Substitutions in a minibinder against a putative pterin-4-alpha-carbinolamine dehydratase

The target is a putative bacterial pterin-4-alpha-carbinolamine dehydratase.

Target sequence: MTITATELTQRHCRPCEGGVPALSAAEVRERLRAVPQWRLTDDGKRIRREWRVKDFATALDFFARVGQVAEAEDHHPDLHLTGYRNVAIELSTHAVGGLTENDFILAAKIDQLPVELKK

Starting binder sequence: ELVITWKEFNKVRKAFNEALAKEPDAKSLTKSERAKRFADFFVRYFSPFAKDEKNNPGMSLTIVGKQ

Folding the sequences together gives this model.
Amino acid sequence: MTITATELTQRHCRPCEGGVPALSAAEVRERLRAVPQWRLTDDGKRIRREWRVKDFATALDFFARVGQVAEAEDHHPDLHLTGYRNVAIELSTHAVGGLTENDFILAAKIDQLPVELKK
Amino acid sequence: ELVITWKEFNKVRKAFNEALAKEPDAKSLTKSERAKRFADFFVRYFSPFAKDEKNNPGMSLTIVGKQ
Repeated sequence: MTITATELTQRHCRPCEGGVPALSAAEVRERLRAVPQWRLTDDGKRIRREWRVKDFATALDFFARVGQVAEAEDHHPDLHLTGYRNVAIELSTHAVGGLTENDFILAAKIDQLPVELKK
Repeated sequence: ELVITWKEFNKVRKAFNEALAKEPDAKSLTKSERAKRFADFFVRYFSPFAKDEKNNPGMSLTIVGKQ
């Protein structure tokens, strides 16, 4: 069965205890199909999506909404704002040194947030 | 470049909401108007020289995830 974005958004992040392995490359590839706007970073340890949003106020409002999801799931991404409206979000699970189901759950939930894009 | 934690970002958000609640027009603002006011508040909050700081189209911000 292929994991879908809808299934991911219905799940909740679980605490990662020490010794739990990161997802395998095959498991990562499978989950990326559910979040096709996210890409694996060159080191294979993170997933990243970029947006060009309407303006600075939009970017900060988007960050606030991402923050609400992150707090509800107790899993927090790195957020980057450059050029006042270029947004990048990166997800990883530090405790395992790579990616877990939590990163994909959060990616799918972030994809649901409304955000006004430039053009 | 401004680098903050999620705790610091949430602190600014809370401070903004408290300050906005004192304004007589707070409940009549659209989401867009509220977002613009937050952006202005955010810049002033993190720039001790906000009155000396002008256009910064290259402004960058990083919020670091806690693990």

All structures and effects on binding described here are computed predictions, not laboratory measurements.

The first variant is I63L. Binder I63 sits in a strand, lies against target F63 and L79, and pairs its backbone with L79. The substitution is predicted to weaken binding. Leucine keeps these contacts, and binder Q67 even gains hydrogen bonds to target H75 and S92, so the contacts do not explain the loss. The starting design remains the parent, the design on which substitutions are made.

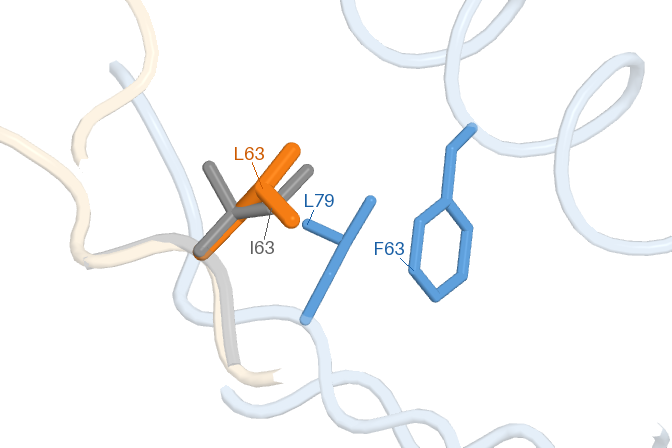
I63L beside target F63 and L79, with the old side chain gray, the new one orange and target residues blue. Throughout, dashed lines are the polar contacts of just the one model drawn; some don't hold up in repeat predictions, and the text doesn't count them.

K31W/I63S changes the same isoleucine and a second-helix lysine that lies near the like charge of target R65. Computed binding goes down sharply. The tryptophan hydrogen-bonds to target D61 and the serine to target D78 and H94, but the binder shifts and its strand loses its original pairing. Removing a hydrophobic anchor may let the strand slip, though either substitution could contribute.

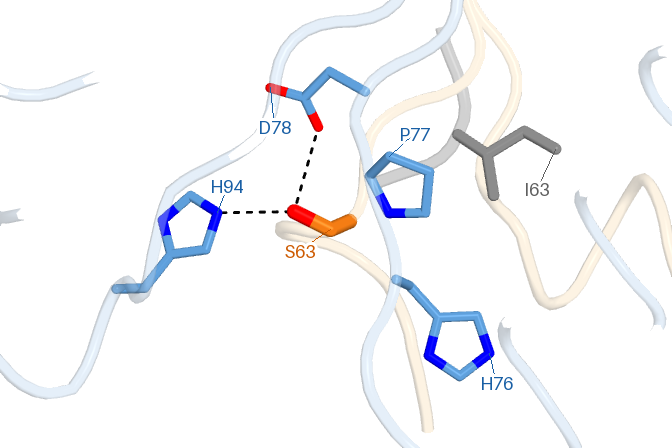
I63S near target H76, D78 and H94, with the old binder overlaid on the new pose.

S60N replaces a loop serine that only grazes target L81 and T82. This variant is predicted to bind better and becomes the parent. The asparagine rests on target T82 and hydrogen-bonds to the backbone of G83. Its longer side chain probably reaches a polar partner that serine cannot.

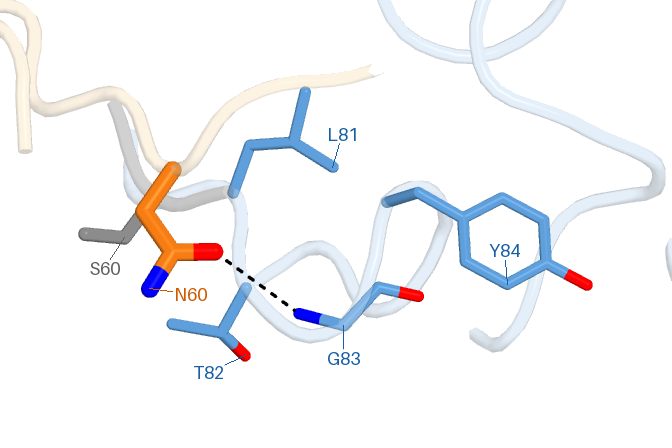
S60N beside target L81, T82, G83 and Y84.

In K36L/L61W, the old lysine brushes target A57 from the second helix, while the strand leucine touches target F63 and pairs with L81. The result is a much poorer predicted binder. The new leucine meets target A57, but the tryptophan leans on L81 instead of F63, and binder M59 loses target F56. The large ring may crowd this hydrophobic patch.

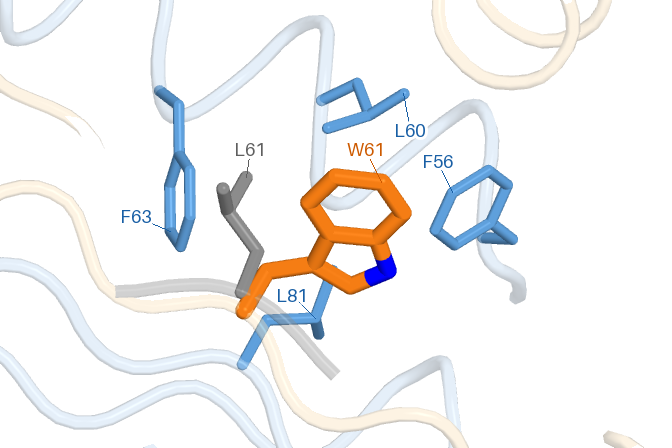
L61W among target F56, L60, F63 and L81.

F9L/G58E alters a first-helix phenylalanine lying on target F63 and A64, and a loop glycine in faint contact with target F56 and Y84. The pair is predicted to destabilize the complex greatly. The glutamate settles against target Y84 and contacts appear elsewhere, but the leucine hardly reaches F63. Lost aromatic packing and lost glycine flexibility are both plausible costs.

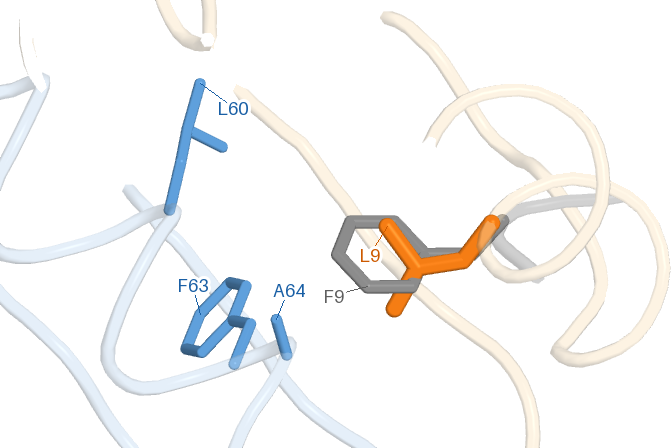
F9L with target L60, F63 and A64.

F9M changes only that phenylalanine, the partner of target F63 and A64. Computed binding goes down. Methionine merely skims target L60 and F63, and binder R13 loses target A64. Hydrophobic character alone seems insufficient here, as neither methionine nor leucine covers the surface that the broad, rigid ring does.

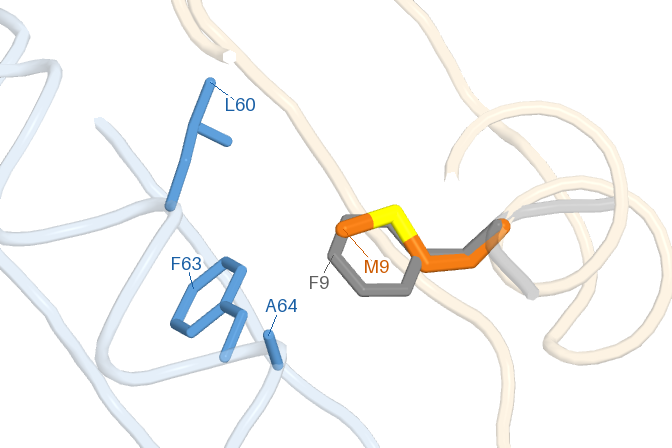
F9M with target L60, F63 and A64.

N60W/I63V replaces the asparagine that engages target T82 and G83 and the isoleucine on target F63 and L79. It is predicted to bind far worse. Tryptophan still touches target T82 but gives up the G83 hydrogen bond, while valine keeps the isoleucine's partners. The missing bond and the smaller strand side chain may both matter.

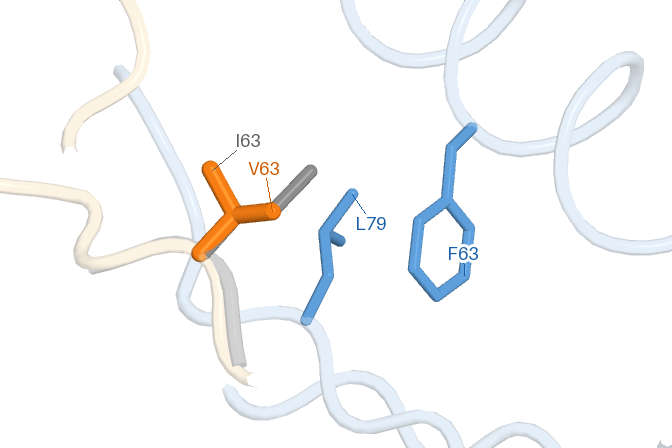
I63V beside target F63 and L79.

F9S/L61G changes two binder residues that both lie against target F63, one from the helix and one from the strand. It is predicted to weaken binding severely. No reliable placement of the binder emerges, so new contacts cannot be assigned. Much of the hydrophobic cover for target F63 is presumably gone, and glycine also tends to loosen strands.

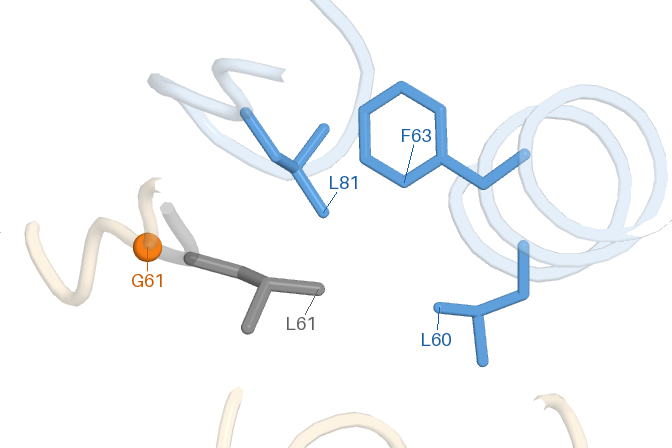
L61G with target L60, F63 and L81.

K66Y/Q67N alters the binder's tail, where the lysine scarcely meets target H94 and the glutamine has no lasting partner. Computed binding goes up, and both substitutions join S60N in the parent. The tyrosine lies against target H76, and their backbones form a hydrogen bond. The asparagine rests on target H75 and hydrogen-bonds to it and to the backbones of H76 and S92. Together they appear to fasten a loose end to the target's histidine-bearing loops.

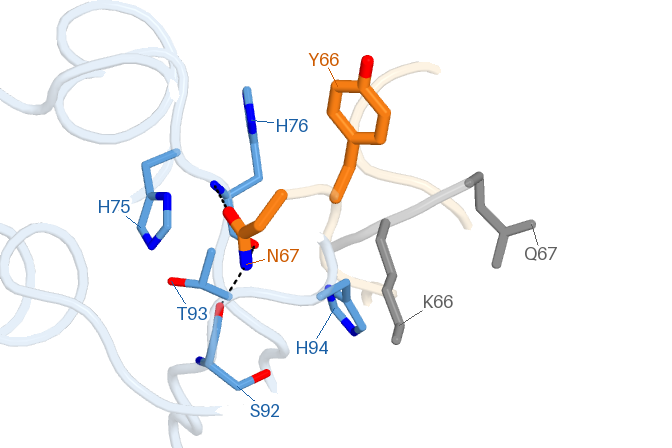
K66Y/Q67N near target H75, H76, S92 and H94, with the old binder overlaid on the new pose.

N17D changes a first-helix residue with no consistent target contact. Predicted binding is essentially unchanged, and the parent stays. The aspartate also finds no partner, which probably explains why its charge is tolerated. Binder Y66 loses its contacts with target H76, a hint that these count for little.

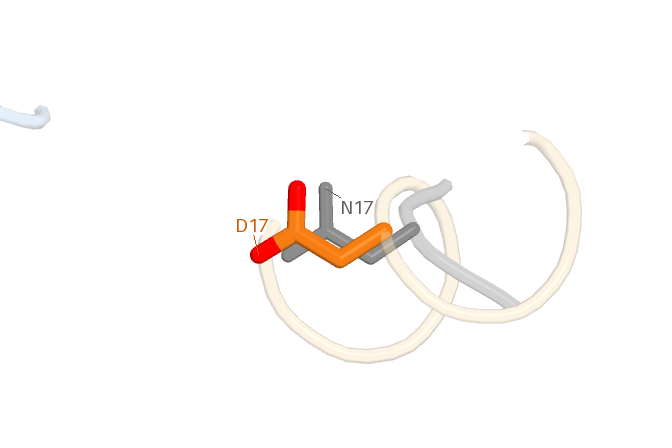
N17D, with no target residue near enough to be drawn.

L61M/N67R replaces the strand leucine on target F63 and the tail asparagine bonded to target H75, H76 and S92. This is a poorer predicted binder. Methionine preserves the leucine's contacts and adds packing on target L81, whereas arginine touches H75 without any of the asparagine's hydrogen bonds. Their loss is the likelier cause, although the substitutions are not tested separately.

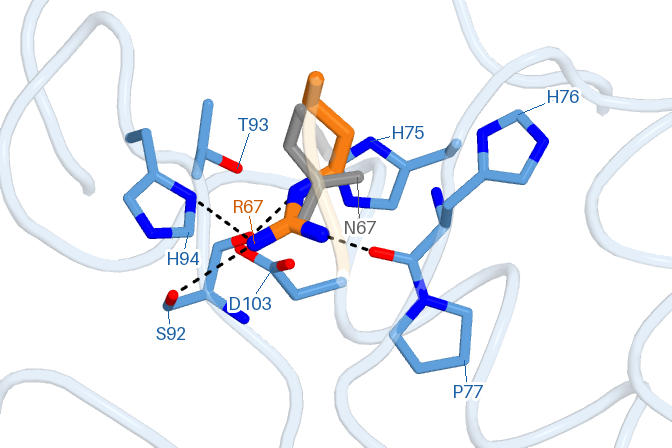
N67R near target H75, H76, S92, H94 and D103.

F38A/L61Y changes a second-helix phenylalanine resting on target L60, along with the leucine on target F63. The variant is predicted to bind much worse. Alanine has no stable target contact, and tyrosine meets target F56 and L81 instead of F63. As with tryptophan at this position, binder M59 loses target F56. A gap beside the helix and crowding at the strand could each contribute.

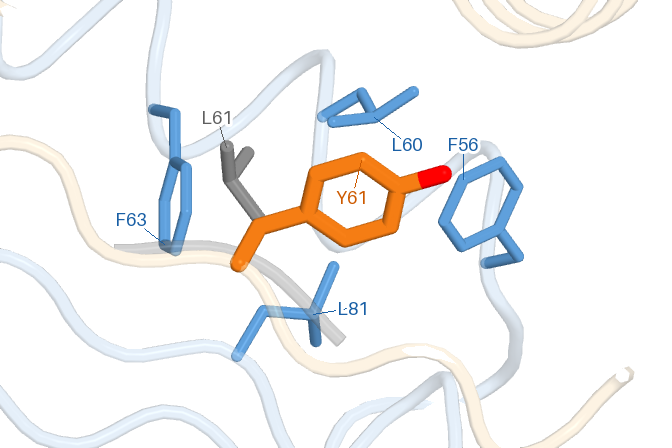
L61Y among target F56, L60, F63 and L81.

M59L replaces the loop methionine that leans on target F56. Computed binding holds about level, so the parent is kept. Leucine only brushes target F56 and L81, and binder Y66 again leaves target H76. The methionine contact thus seems dispensable, and its loss alone is unlikely to explain the variants with aromatic rings at binder position 61.

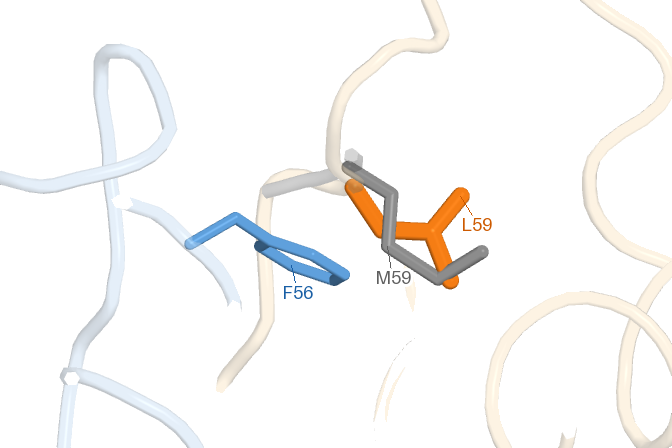
M59L beside target F56.

L61V/I63L changes both strand residues that touch target F63 and pair with L81 and L79. It is predicted to bind about as well as the parent and is not carried forward. Both backbone pairings and the existing packing survive, and valine adds contact with target L81. Since I63L alone is predicted to weaken binding in the starting design, the smaller neighbor or the substitutions adopted since may compensate for it.

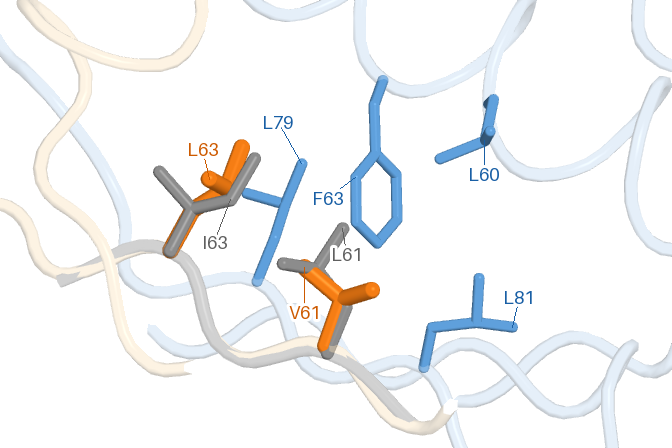
L61V/I63L with target L60, F63, L79 and L81.

Y66Q replaces the tail tyrosine that lies on target H76 and bonds to its backbone. Predicted binding shows no clear change, and the parent keeps tyrosine. Glutamine makes only glancing contact with target H76. This suggests that the earlier gain at the tail owes more to binder N67 than to the tyrosine ring.

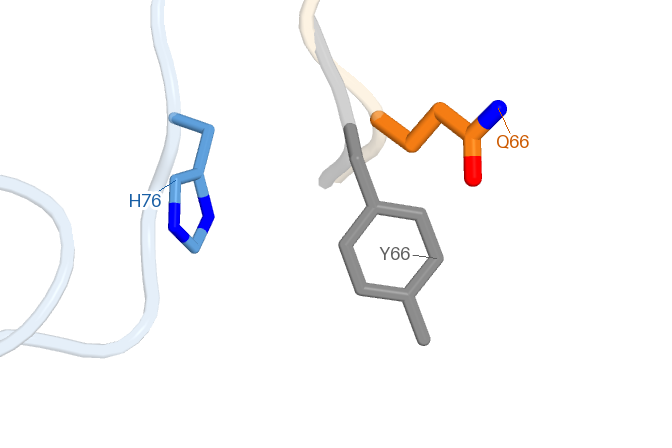
Y66Q beside target H76.

F42A/I63F alters another second-helix phenylalanine on target L60, plus the isoleucine on target F63 and L79. Computed binding goes down steeply. The predicted complex is too uncertain for contacts to be read. Alanine may leave a cavity while phenylalanine overfills the strand site, but their effects cannot be separated.

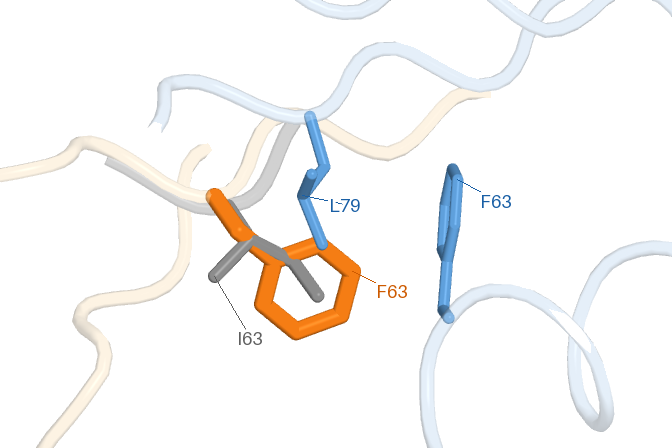
I63F with target F63 and L79.

A39F replaces a second-helix alanine that sits against target F56 and A57. This single substitution is predicted to destabilize the complex greatly. The ring keeps both partners and adds target L60, but binder V43 loses target F56. The helices probably approach too closely here to accommodate a ring, so an added contact need not mean a better fit.

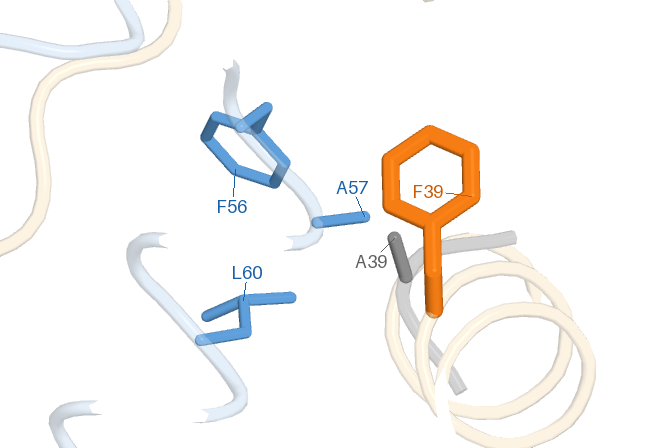
A39F against target F56, A57 and L60.

W6M/N60S changes the first-helix tryptophan that touches target V66, G67, H76, P77 and L79 and hydrogen-bonds to the P77 backbone, plus the asparagine on target T82 and G83. The pair is predicted to weaken binding. Methionine retains only target G67, and serine loses the G83 bond. Undoing S60N probably accounts for some of the decline, leaving the tryptophan's share uncertain.

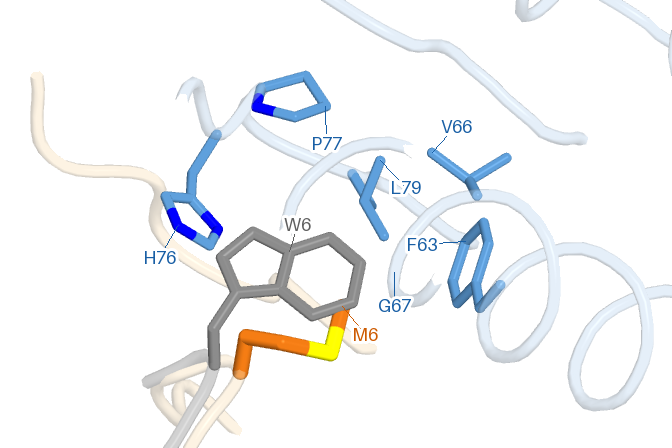
W6M among target V66, G67, H76, P77 and L79.

In A35Y/G65R, the old alanine rests on target D61 from the second helix, and the glycine's backbone hydrogen-bonds to target D78. The outcome is a far poorer predicted binder. Tyrosine gains hydrogen bonds to target D61 and R65, but arginine loses the D78 bond, and the tail sheds contacts with target H75 and H76. Glycine may permit a backbone shape that the tail needs, though the tyrosine's bulk could also hurt.

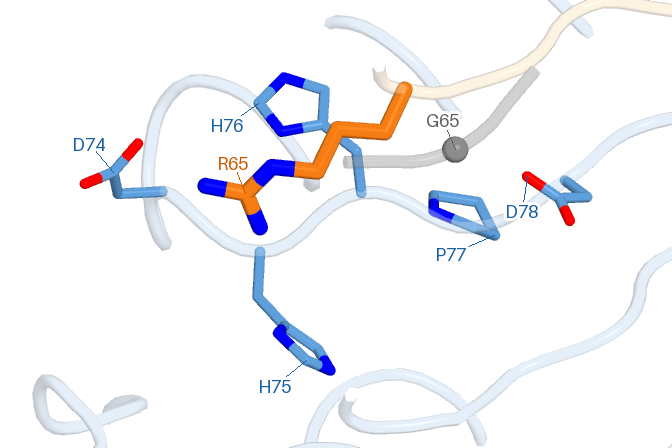
G65R near target D74, H75, H76, P77 and D78.

The best design overall carries S60N/K66Y/Q67N. It is predicted to bind far better than the starting design, and its interface is modelled with confidence.

Final binder sequence: ELVITWKEFNKVRKAFNEALAKEPDAKSLTKSERAKRFADFFVRYFSPFAKDEKNNPGMNLTIVGYN

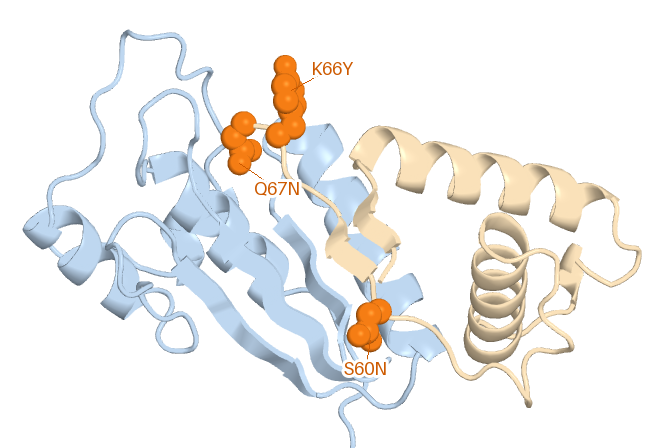
The final complex, with the target pale blue, the binder pale orange and the side chains of S60N/K66Y/Q67N as orange spheres.

The predictions favor a binder that covers the hydrophobic patch of target F56, L60 and F63 while pairing a strand with target L79 and L81. Binder positions 61 and 63 suit medium-sized aliphatic side chains, as in the leucine and isoleucine pair or the valine and leucine pair. Aromatic rings at either position, glycine at 61 and serine at 63 all accompany large predicted losses, though always alongside a second substitution.

On the binder's helices, the predictions favor phenylalanine at position 9 and a small residue at 39. With less certainty, because the evidence comes from paired substitutions, they favor keeping the large aromatic W6, F38 and F42 and avoiding bulk at A35 and at G65 in the tail.

At the edges of the interface, the predictions favor short polar side chains that reach the target's backbone: asparagine at binder position 60 for target G83, and probably at 67 for target H76 and S92, along with the H75 side chain. Binder positions 17, 59 and 66 tolerate the substitutions tried, while added bulk or lost hydrophobic cover at the center of the interface is the main thing to avoid.